# Mutating a minibinder against a DUF6968 family protein

The target was a DUF6968 family protein from Alphaproteobacteria.

Target sequence: MTVDNPVLEWALARVDASGGRDVFHVRVGSPRYRETPFPAWRCEFMIEGHFERETTVVGATAGQALGLALKVVRSILRDIAAESTLVEAVTGQPLNEDTLADAIH

Starting binder: MEKKSYYLILIEQDVEDENGYVFYLLLFDEEKERIVATVKLIVKSEEELKEKIAEARKALEKKYPGITDVDIN

Modelled complex:
């Protein structure tokens, strides 16, 4: 596991027009400083079904790498929510543009 | 003139390419909270990466003026 203490771990679901639910997970890791390929802070994230592999955001500081990673995740979730009904998998609570802005920050 | 805030976000892919390290440069529209452009970069060194980012920024500013660059050092 590349993430020791994830900052965000979410189970979400897309609800299609037929009422089917497609559960997927979002993970955002704690930022880590790495020398390779170049020295920088790196924050990994993954969104199942949209990003099948871990994707790394680069930043000059730990906080910047994390903040930028959250911006990317929020952007992708907004795209998903624009095309389908998006809910939190456990609670069924809907996520729309307002709740996404508040939830991820 | 209206206030615009675009950010460049650098993404590293965990995939080796024969021509170098693969990065993606994302242009983030902070007002809309959306990614509005993506540029693929393949580079062999940190110096080349900085050069390619600067080139991409110039090209992007033609359509998206007022880009706030991200300090990666």
């Amino acid at each position: 596991m590349t993430v020791d203490n994830p900052v965000l771990e979410w189970a979400l679901a897309r609800v299609d027009a037929s009422g089917g639910r497609d559960v997927f997970h979002v993970r955002v890791g704690s930022p880590r400083y790495r020398e390779t390929p170049f020295p920088a802070w790196r924050c990994e994230f993954m969104i199942e079904g949209h990003f099948e592999r871990e994707t790394t955001v680069v930043g000059a500081t730990a906080g910047q790498a994390l903040g930028l990673a959250l911006k990317v995740v929020r952007s992708i979730l907004r795209d998903i929510a624009a095309e389908s009904t998006l809910v939190e998998a456990v609670t069924g609570q809907p996520l729309n543009e307002d709740t996404l802005a508040d939830a991820i920050h | 003139m209206e206030k615009k805030s675009y950010y460049l976000i650098l993404i590293e892919q965990d995939v080796e390419d024969e021509n170098g390290y693969v990065f993606y440069l994302l242009l983030f529209d902070e007002e809309k909270e959306r990614i509005v452009a993506t540029v693929k970069l393949i580079v062999k060194s940190e110096e080349e990466l900085k050069e390619k980012i600067a080139e991409a920024r110039k090209a992007l500013e033609k359509k998206y003026p007022g880009i706030t660059d991200v300090d990666i050092n």

Nothing was measured in a lab: every structure was predicted, and every effect was judged from the computed interface.

## Trial 1: E46K

Each trial was compared with the reference, the best design so far, which at first was the starting binder. E46K reversed a charge in the binder's first helix, where the glutamate lay against target F38.

The mutation was predicted to be neutral and was not kept. Lysine also reached F38, suggesting that the contact relied on the carbon stem common to both side chains.

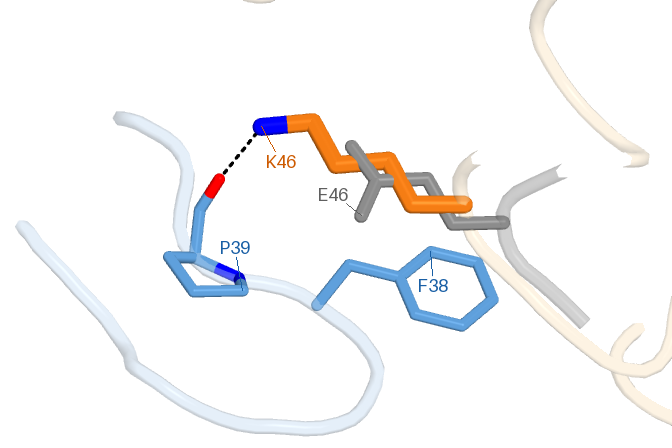
E46K beside target F38 and P39, with the old side chain in gray, the new one in orange and target residues in blue. Only one of the repeated predictions is pictured each time, with dashes for its possible hydrogen bonds; the discussion ignores those that don't recur across predictions.

## Trial 2: I11Y

I11, on the binder's first strand, rested on target V57 and was exchanged for tyrosine.

The variant scored below the reference. Tyrosine touched both T55 and V57 of the target, but its broad, rigid ring may have fitted poorly between the two proteins.

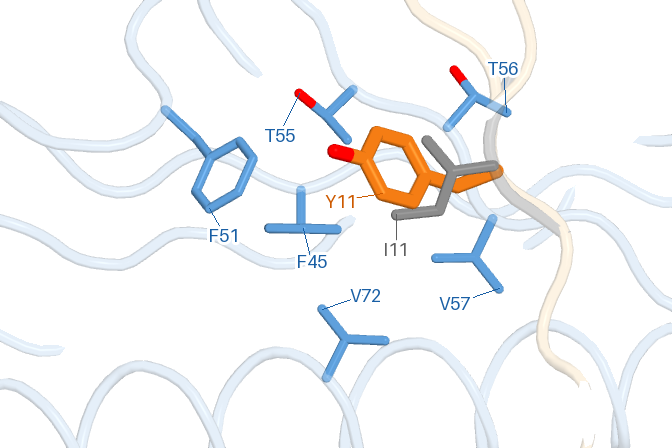
I11Y among target F45, F51, T55, T56, V57 and V72.

## Trial 3: L10F/Y21W/D71Q

Binder L10 leaned on target V58 and shared a backbone hydrogen bond with it. Y21, on the second strand, met target P37, while loop residue D71 bonded backbone to backbone with target A60.

The calculation disfavored the combination. F10 and W21 preserved the old contacts, whereas Q71 lost the bond and only grazed target G59, A60 and Q64. That loosening or the added ring bulk could have been responsible.

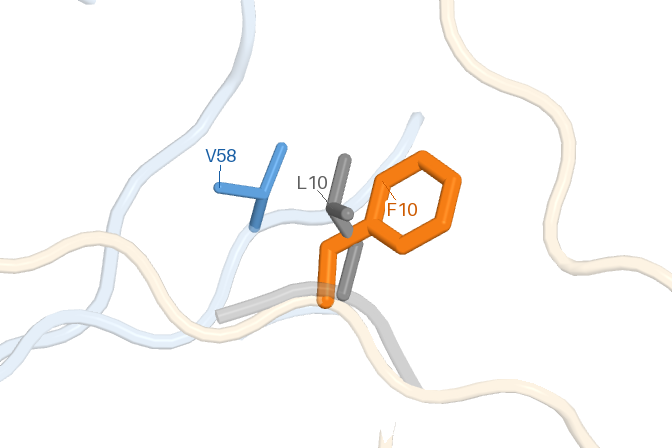
L10F next to target V58.

## Trial 4: E46L

Binder E46, the helix residue beside target F38, was replaced with leucine.

The variant scored level with the reference and was set aside. Leucine kept the F38 contact, so removing the charge there apparently mattered as little as reversing it.

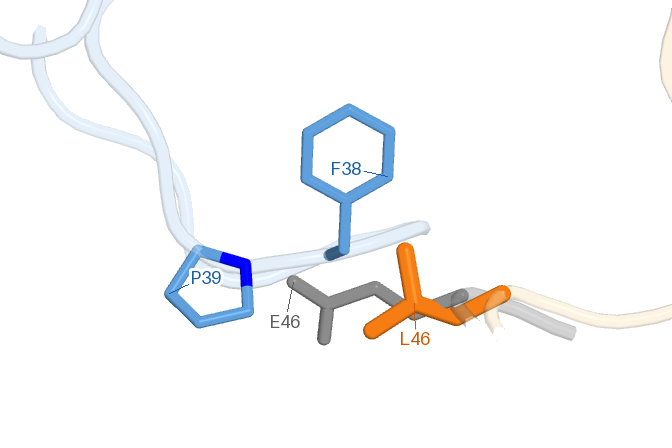
E46L with target F38 and P39.

## Trial 5: V43A

V43, on the binder's third strand, only brushed target F38. It was shortened to alanine.

Neither a gain nor a loss was predicted, and the reference stayed. Alanine had no lasting contact with the target, implying that the valine had contributed little.

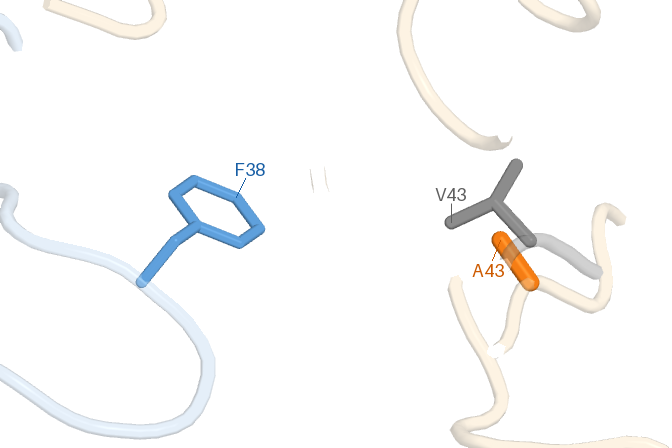
V43A near target F38.

## Trial 6: Q13E

Binder Q13, in the loop after the first strand, formed a hydrogen bond with target R53. Glutamate offered nearly the same shape with a negative charge.

This was a predicted gain, and the variant became the reference. The hydrogen bond turned into a salt bridge with R53, and that charge pairing was the likely benefit.

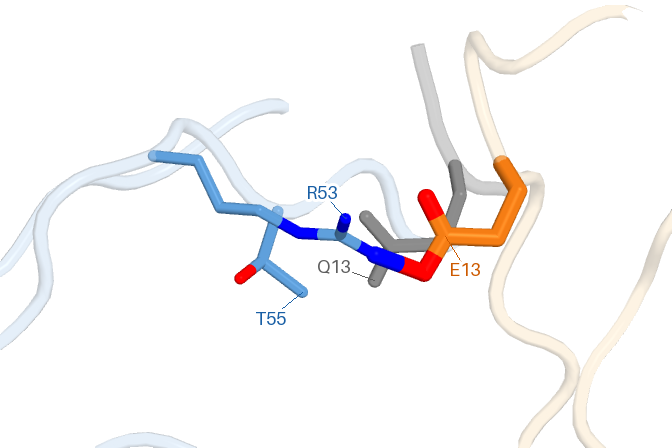
Q13E with target R53 and T55.

## Trial 7: Y7Q

Y7, on the binder's first strand, made only glancing contact with L68 and K71 of the target helix. It was changed to glutamine.

The calculation favored the mutation, which joined Q13E in the reference. Q7 settled against L68, perhaps because a slim, flexible chain could approach where the ring could not. Elsewhere, binder R34 met target R78, and binder I72 left target V58.

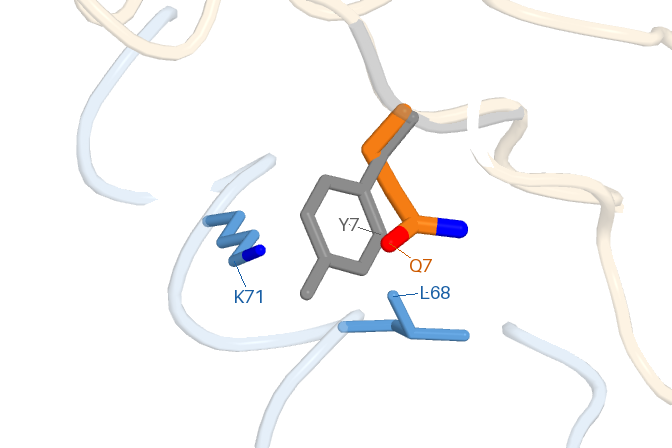
Y7Q beside target L68 and K71.

## Trial 8: I9D

Binder I9, also on the first strand, nestled against target L68 and V72. Aspartate put a short, charged side chain in its place.

The mutation was predicted to be deleterious. D9 still touched both residues, but these hydrocarbon neighbors probably could not compensate a carboxylate for the water it gave up. Binder E33 also came near the like charge of target E97.

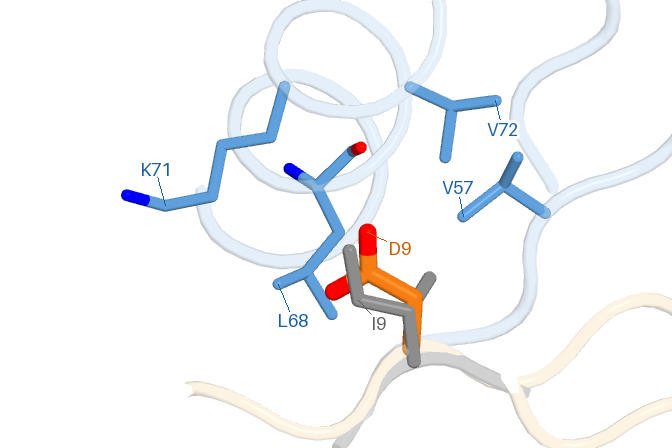
I9D among target V57, L68, K71 and V72.

## Trial 9: K40R/R57H/N73F

Binder K40, on the third strand, and R57, in the helix, had no steady partners on the target. The C-terminal N73 just skimmed target A60.

The variant scored above the reference and replaced it, carrying all three mutations forward. R40 and H57 remained out of contact, while F73 lay on target V58. Binder D71 traded its backbone bond with target A60 for one with Q64. Covering the hydrophobic V58 with a ring was a plausible benefit, although N73F was never tested alone.

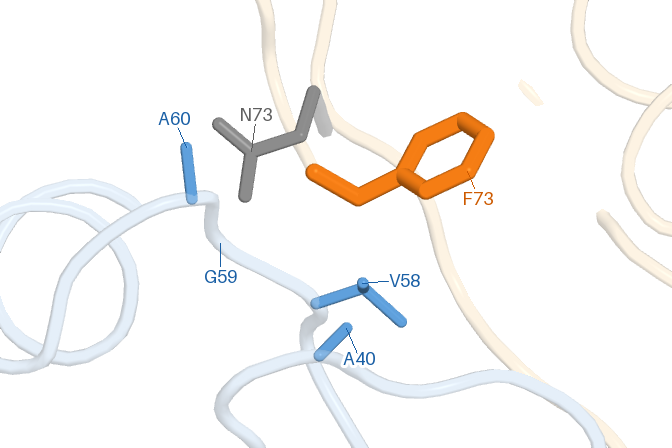
N73F near target A40, V58, G59 and A60, with the old binder laid onto the new pose.

## Trial 10: V43I

In the updated reference, binder V43 sat against target F38. Isoleucine lengthened it by one carbon.

The predicted effect was neutral, so valine stayed. I43 made no stable target contact, and binder F73 reached F38 while Y21 left it. As with alanine, the contact at position 43 seemed dispensable.

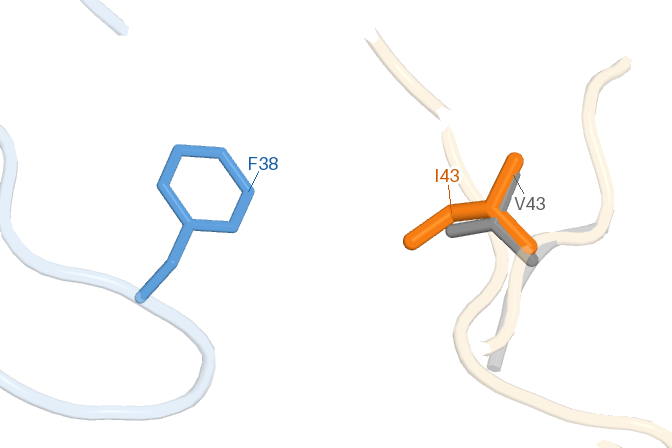
V43I near target F38.

## Trial 11: E46Y

Binder E46, still touching target F38, was exchanged for tyrosine.

The result was a predicted loss. Y46 contacted F38, but binder F73 came away from target V58. Since lysine and leucine had been tolerated in an earlier background, the bulky ring may have disturbed the surrounding fit.

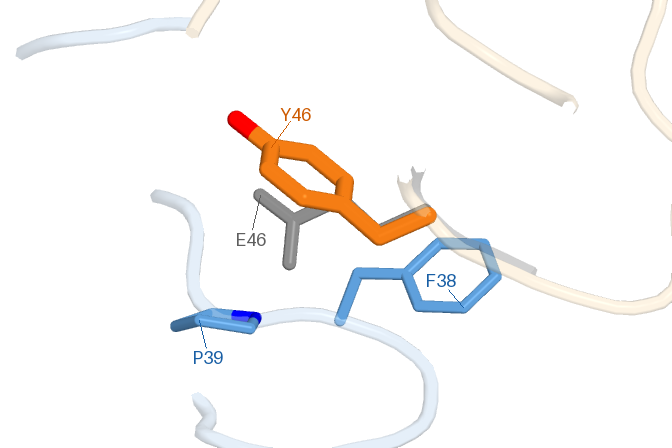
E46Y beside target F38 and P39.

## Trial 12: E30K/L49A/V70I

Binder loop residue E30 formed a salt bridge with target K71. L49, in the helix, pressed on target F38, and V70, near the C terminus, lightly touched target Q64.

Together the mutations scored below the reference. K30 lost the salt bridge and A49 hardly reached F38. The binder's tail also rearranged, with I70 taking over the backbone bond to target Q64 and F73 moving from target V58 to F38. Any of these changes could have contributed.

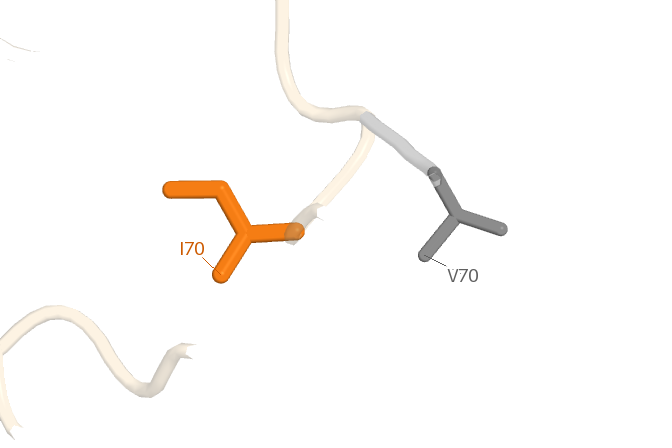
V70I, with the old binder laid onto the new pose and no target residue close enough to draw.

## Trial 13: L8I

Binder L8, on the first strand, had only marginal contact with target L68. It became its isomer, isoleucine.

The calculation showed no preference, and leucine was retained. I8 was just as peripheral, and a new backbone bond between binder I72 and target A60 brought no evident advantage.

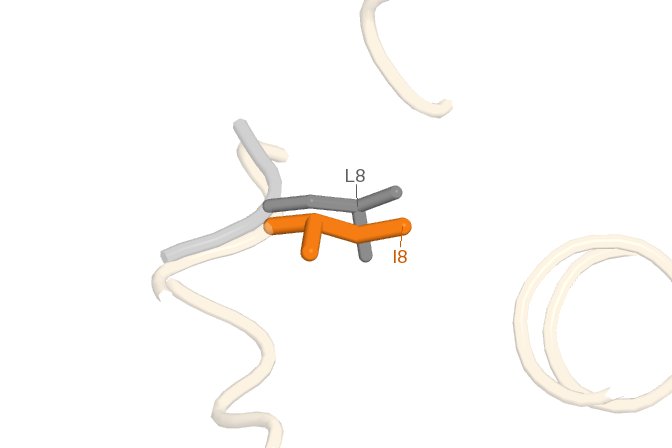
L8I, with no target residue close enough to draw.

## Trial 14: L26K

L26, on the binder's second strand, rested against target V72 and was replaced with lysine.

The variant scored about even with the reference and was not adopted. K26 had no persistent target contact, and binder I11 slipped off target V57. Unlike the short aspartate at position 9, lysine may have been able to turn its charge toward water.

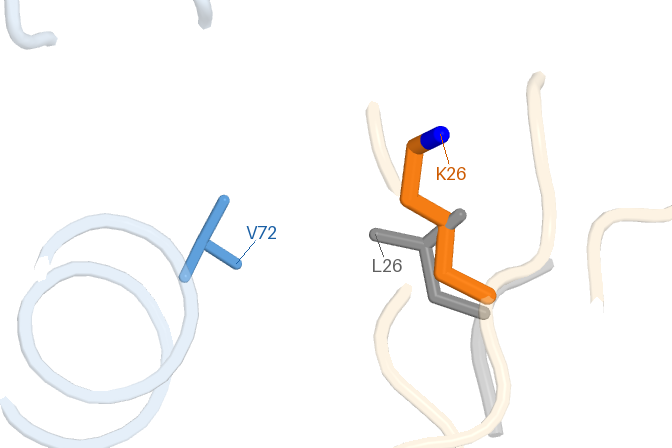
L26K near target V72.

## Trial 15: E12I/Y21F/F23I

Binder E12, on the first strand, formed a salt bridge with target R42, touched P37 and T56, and bonded to the T56 backbone. On the binder's second strand, Y21 covered target P37 and F38, and F23 also met F38.

This set was disfavored by the calculation. I12 kept the backbone bond and touched target P37, F38, R42 and V58, but could not form the salt bridge. F21 held only P37, I23 scarcely reached F38, and binder F73 left target V58. Both the lost charge pair and the thinner aromatic cover were possible causes.

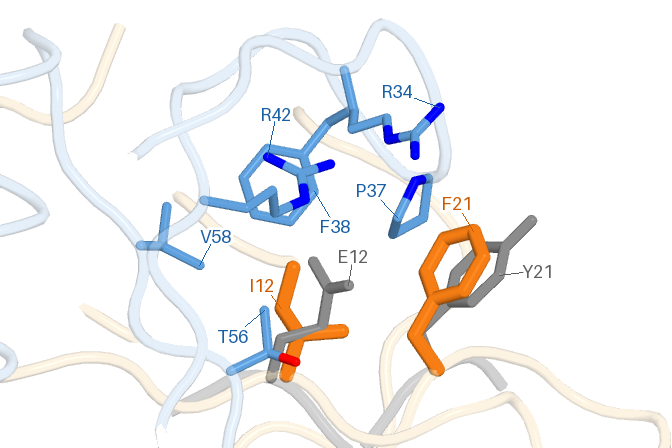
E12I and Y21F among target R34, P37, F38, R42, T56 and V58.

## Trial 16: I11R

Binder I11, by now against both T55 and V57 on the target strand, was changed to arginine.

The mutation was predicted to be neutral, leaving the reference in place. R11 touched T55 but not V57. Its flexible chain may have adapted to the site more easily than the tyrosine ring had.

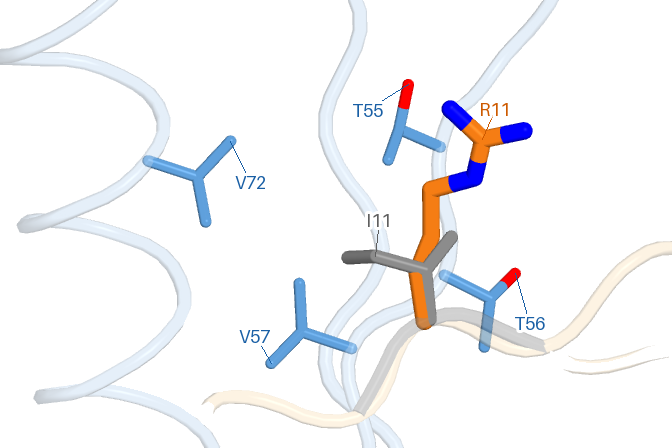
I11R with target T55, T56, V57 and V72.

## Trial 17: F28E

F28, on the binder's second strand, lay along target K71 and was swapped for glutamate.

No real change was predicted, and the mutation was not carried forward. E28 stayed against K71 and added a salt bridge, which may simply have offset the loss of the ring's surface.

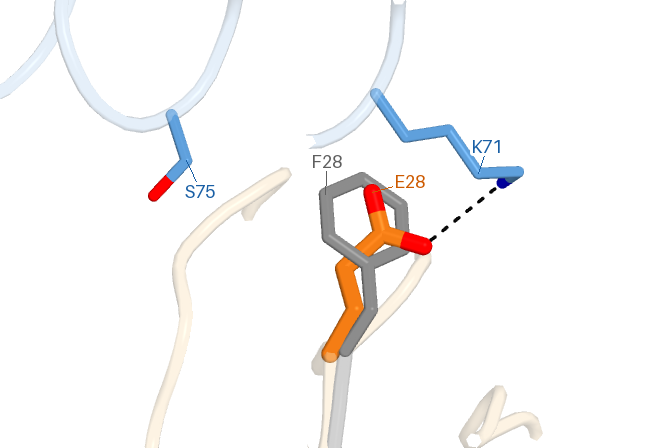
F28E beside target K71 and S75.

## Trial 18: I11M/K32M/L49V

Binder I11 contacted target T55 and V57, loop residue K32 grazed target R78, and L49 leaned on target F38.

The variant scored far below the reference. M11 touched target F45 and T55 but left V57, M32 made no steady contact, and V49 still met F38. Binder Y21 and V43 lost F38, and binder D71 lost its bond to target Q64. These shifts suggested an altered fit, but did not explain the size of the drop or single out a mutation.

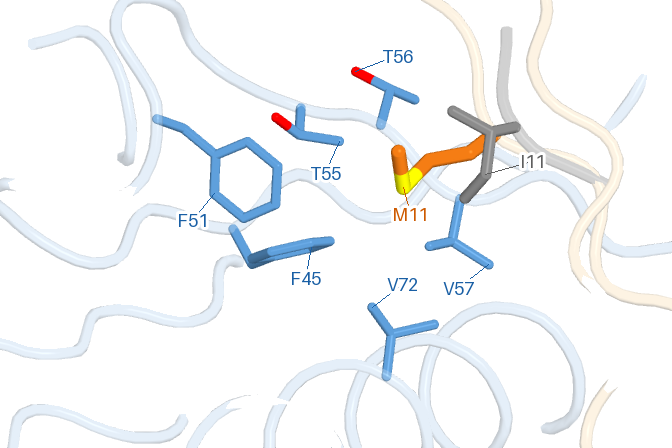
I11M among target F45, F51, T55, T56, V57 and V72.

## Trial 19: I35F

Binder I35, on the third strand, sat against target S75 and hydrogen-bonded to it through its backbone. It was enlarged to phenylalanine.

The calculation returned a loss. F35 touched target V72 and S75, but the hydrogen bond disappeared, as did the salt bridge from binder E33 to target R74. Binder L26 and R34 also left target V72 and R78, respectively. The ring probably wedged the strand away from the target helix.

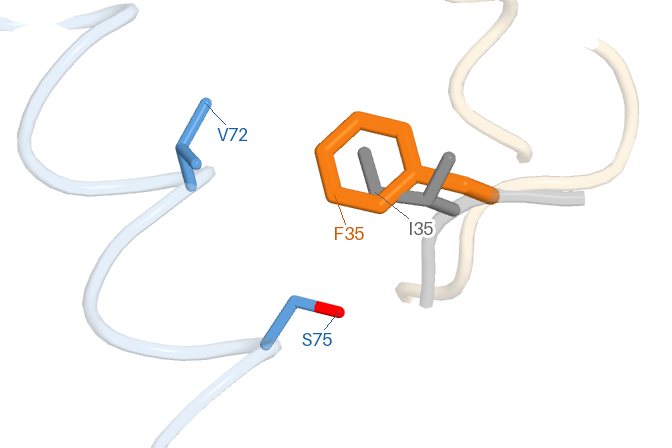
I35F beside target V72 and S75.

## The final design and what the target favors

The best design carried Y7Q/Q13E/K40R/R57H/N73F. It scored far above the starting binder and had a confidently predicted interface.

Final binder: MEKKSYQLILIEEDVEDENGYVFYLLLFDEEKERIVATVRLIVKSEEELKEKIAEAHKALEKKYPGITDVDIF

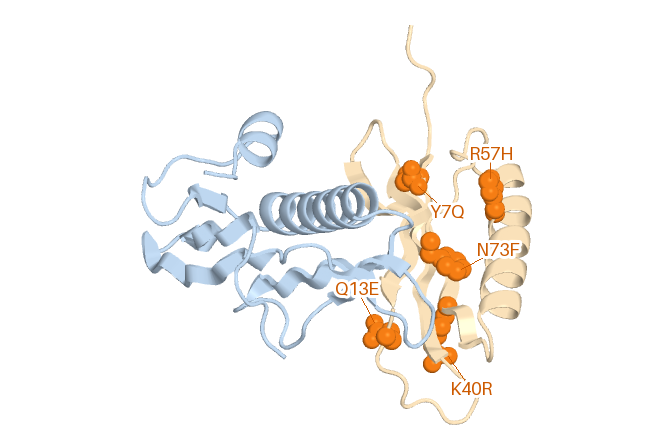
The final complex, with the target in pale blue, the binder in pale orange and side chains that differ from the start as orange spheres.

The predictions favored a binder whose first strand paired with the target's, through backbone bonds from L10 to target V58 and from E12 to target T56. Against the target helix, they preferred hydrophobic isoleucine to aspartate at binder position 9, glutamine to tyrosine at 7, and isoleucine to phenylalanine at 35. Binder Y21, F23 and L49 gathered around target F38, and F73 covered target V58, although these positions were changed only in combinations.

Complementary charges accompanied this packing: binder E12 with target R42, E30 with target K71, E33 with target R74, and R34 with target D79. Glutamate was also favored at binder position 13, facing target R53, though that salt bridge was not evident in the final model.

Binder positions 8, 26, 28 and 43 tolerated the substitutions tried, and 11 and 46 accepted some non-aromatic alternatives. The changes to avoid, according to the predictions, were a short acidic side chain at position 9 and aromatic rings at 11, 35 and 46.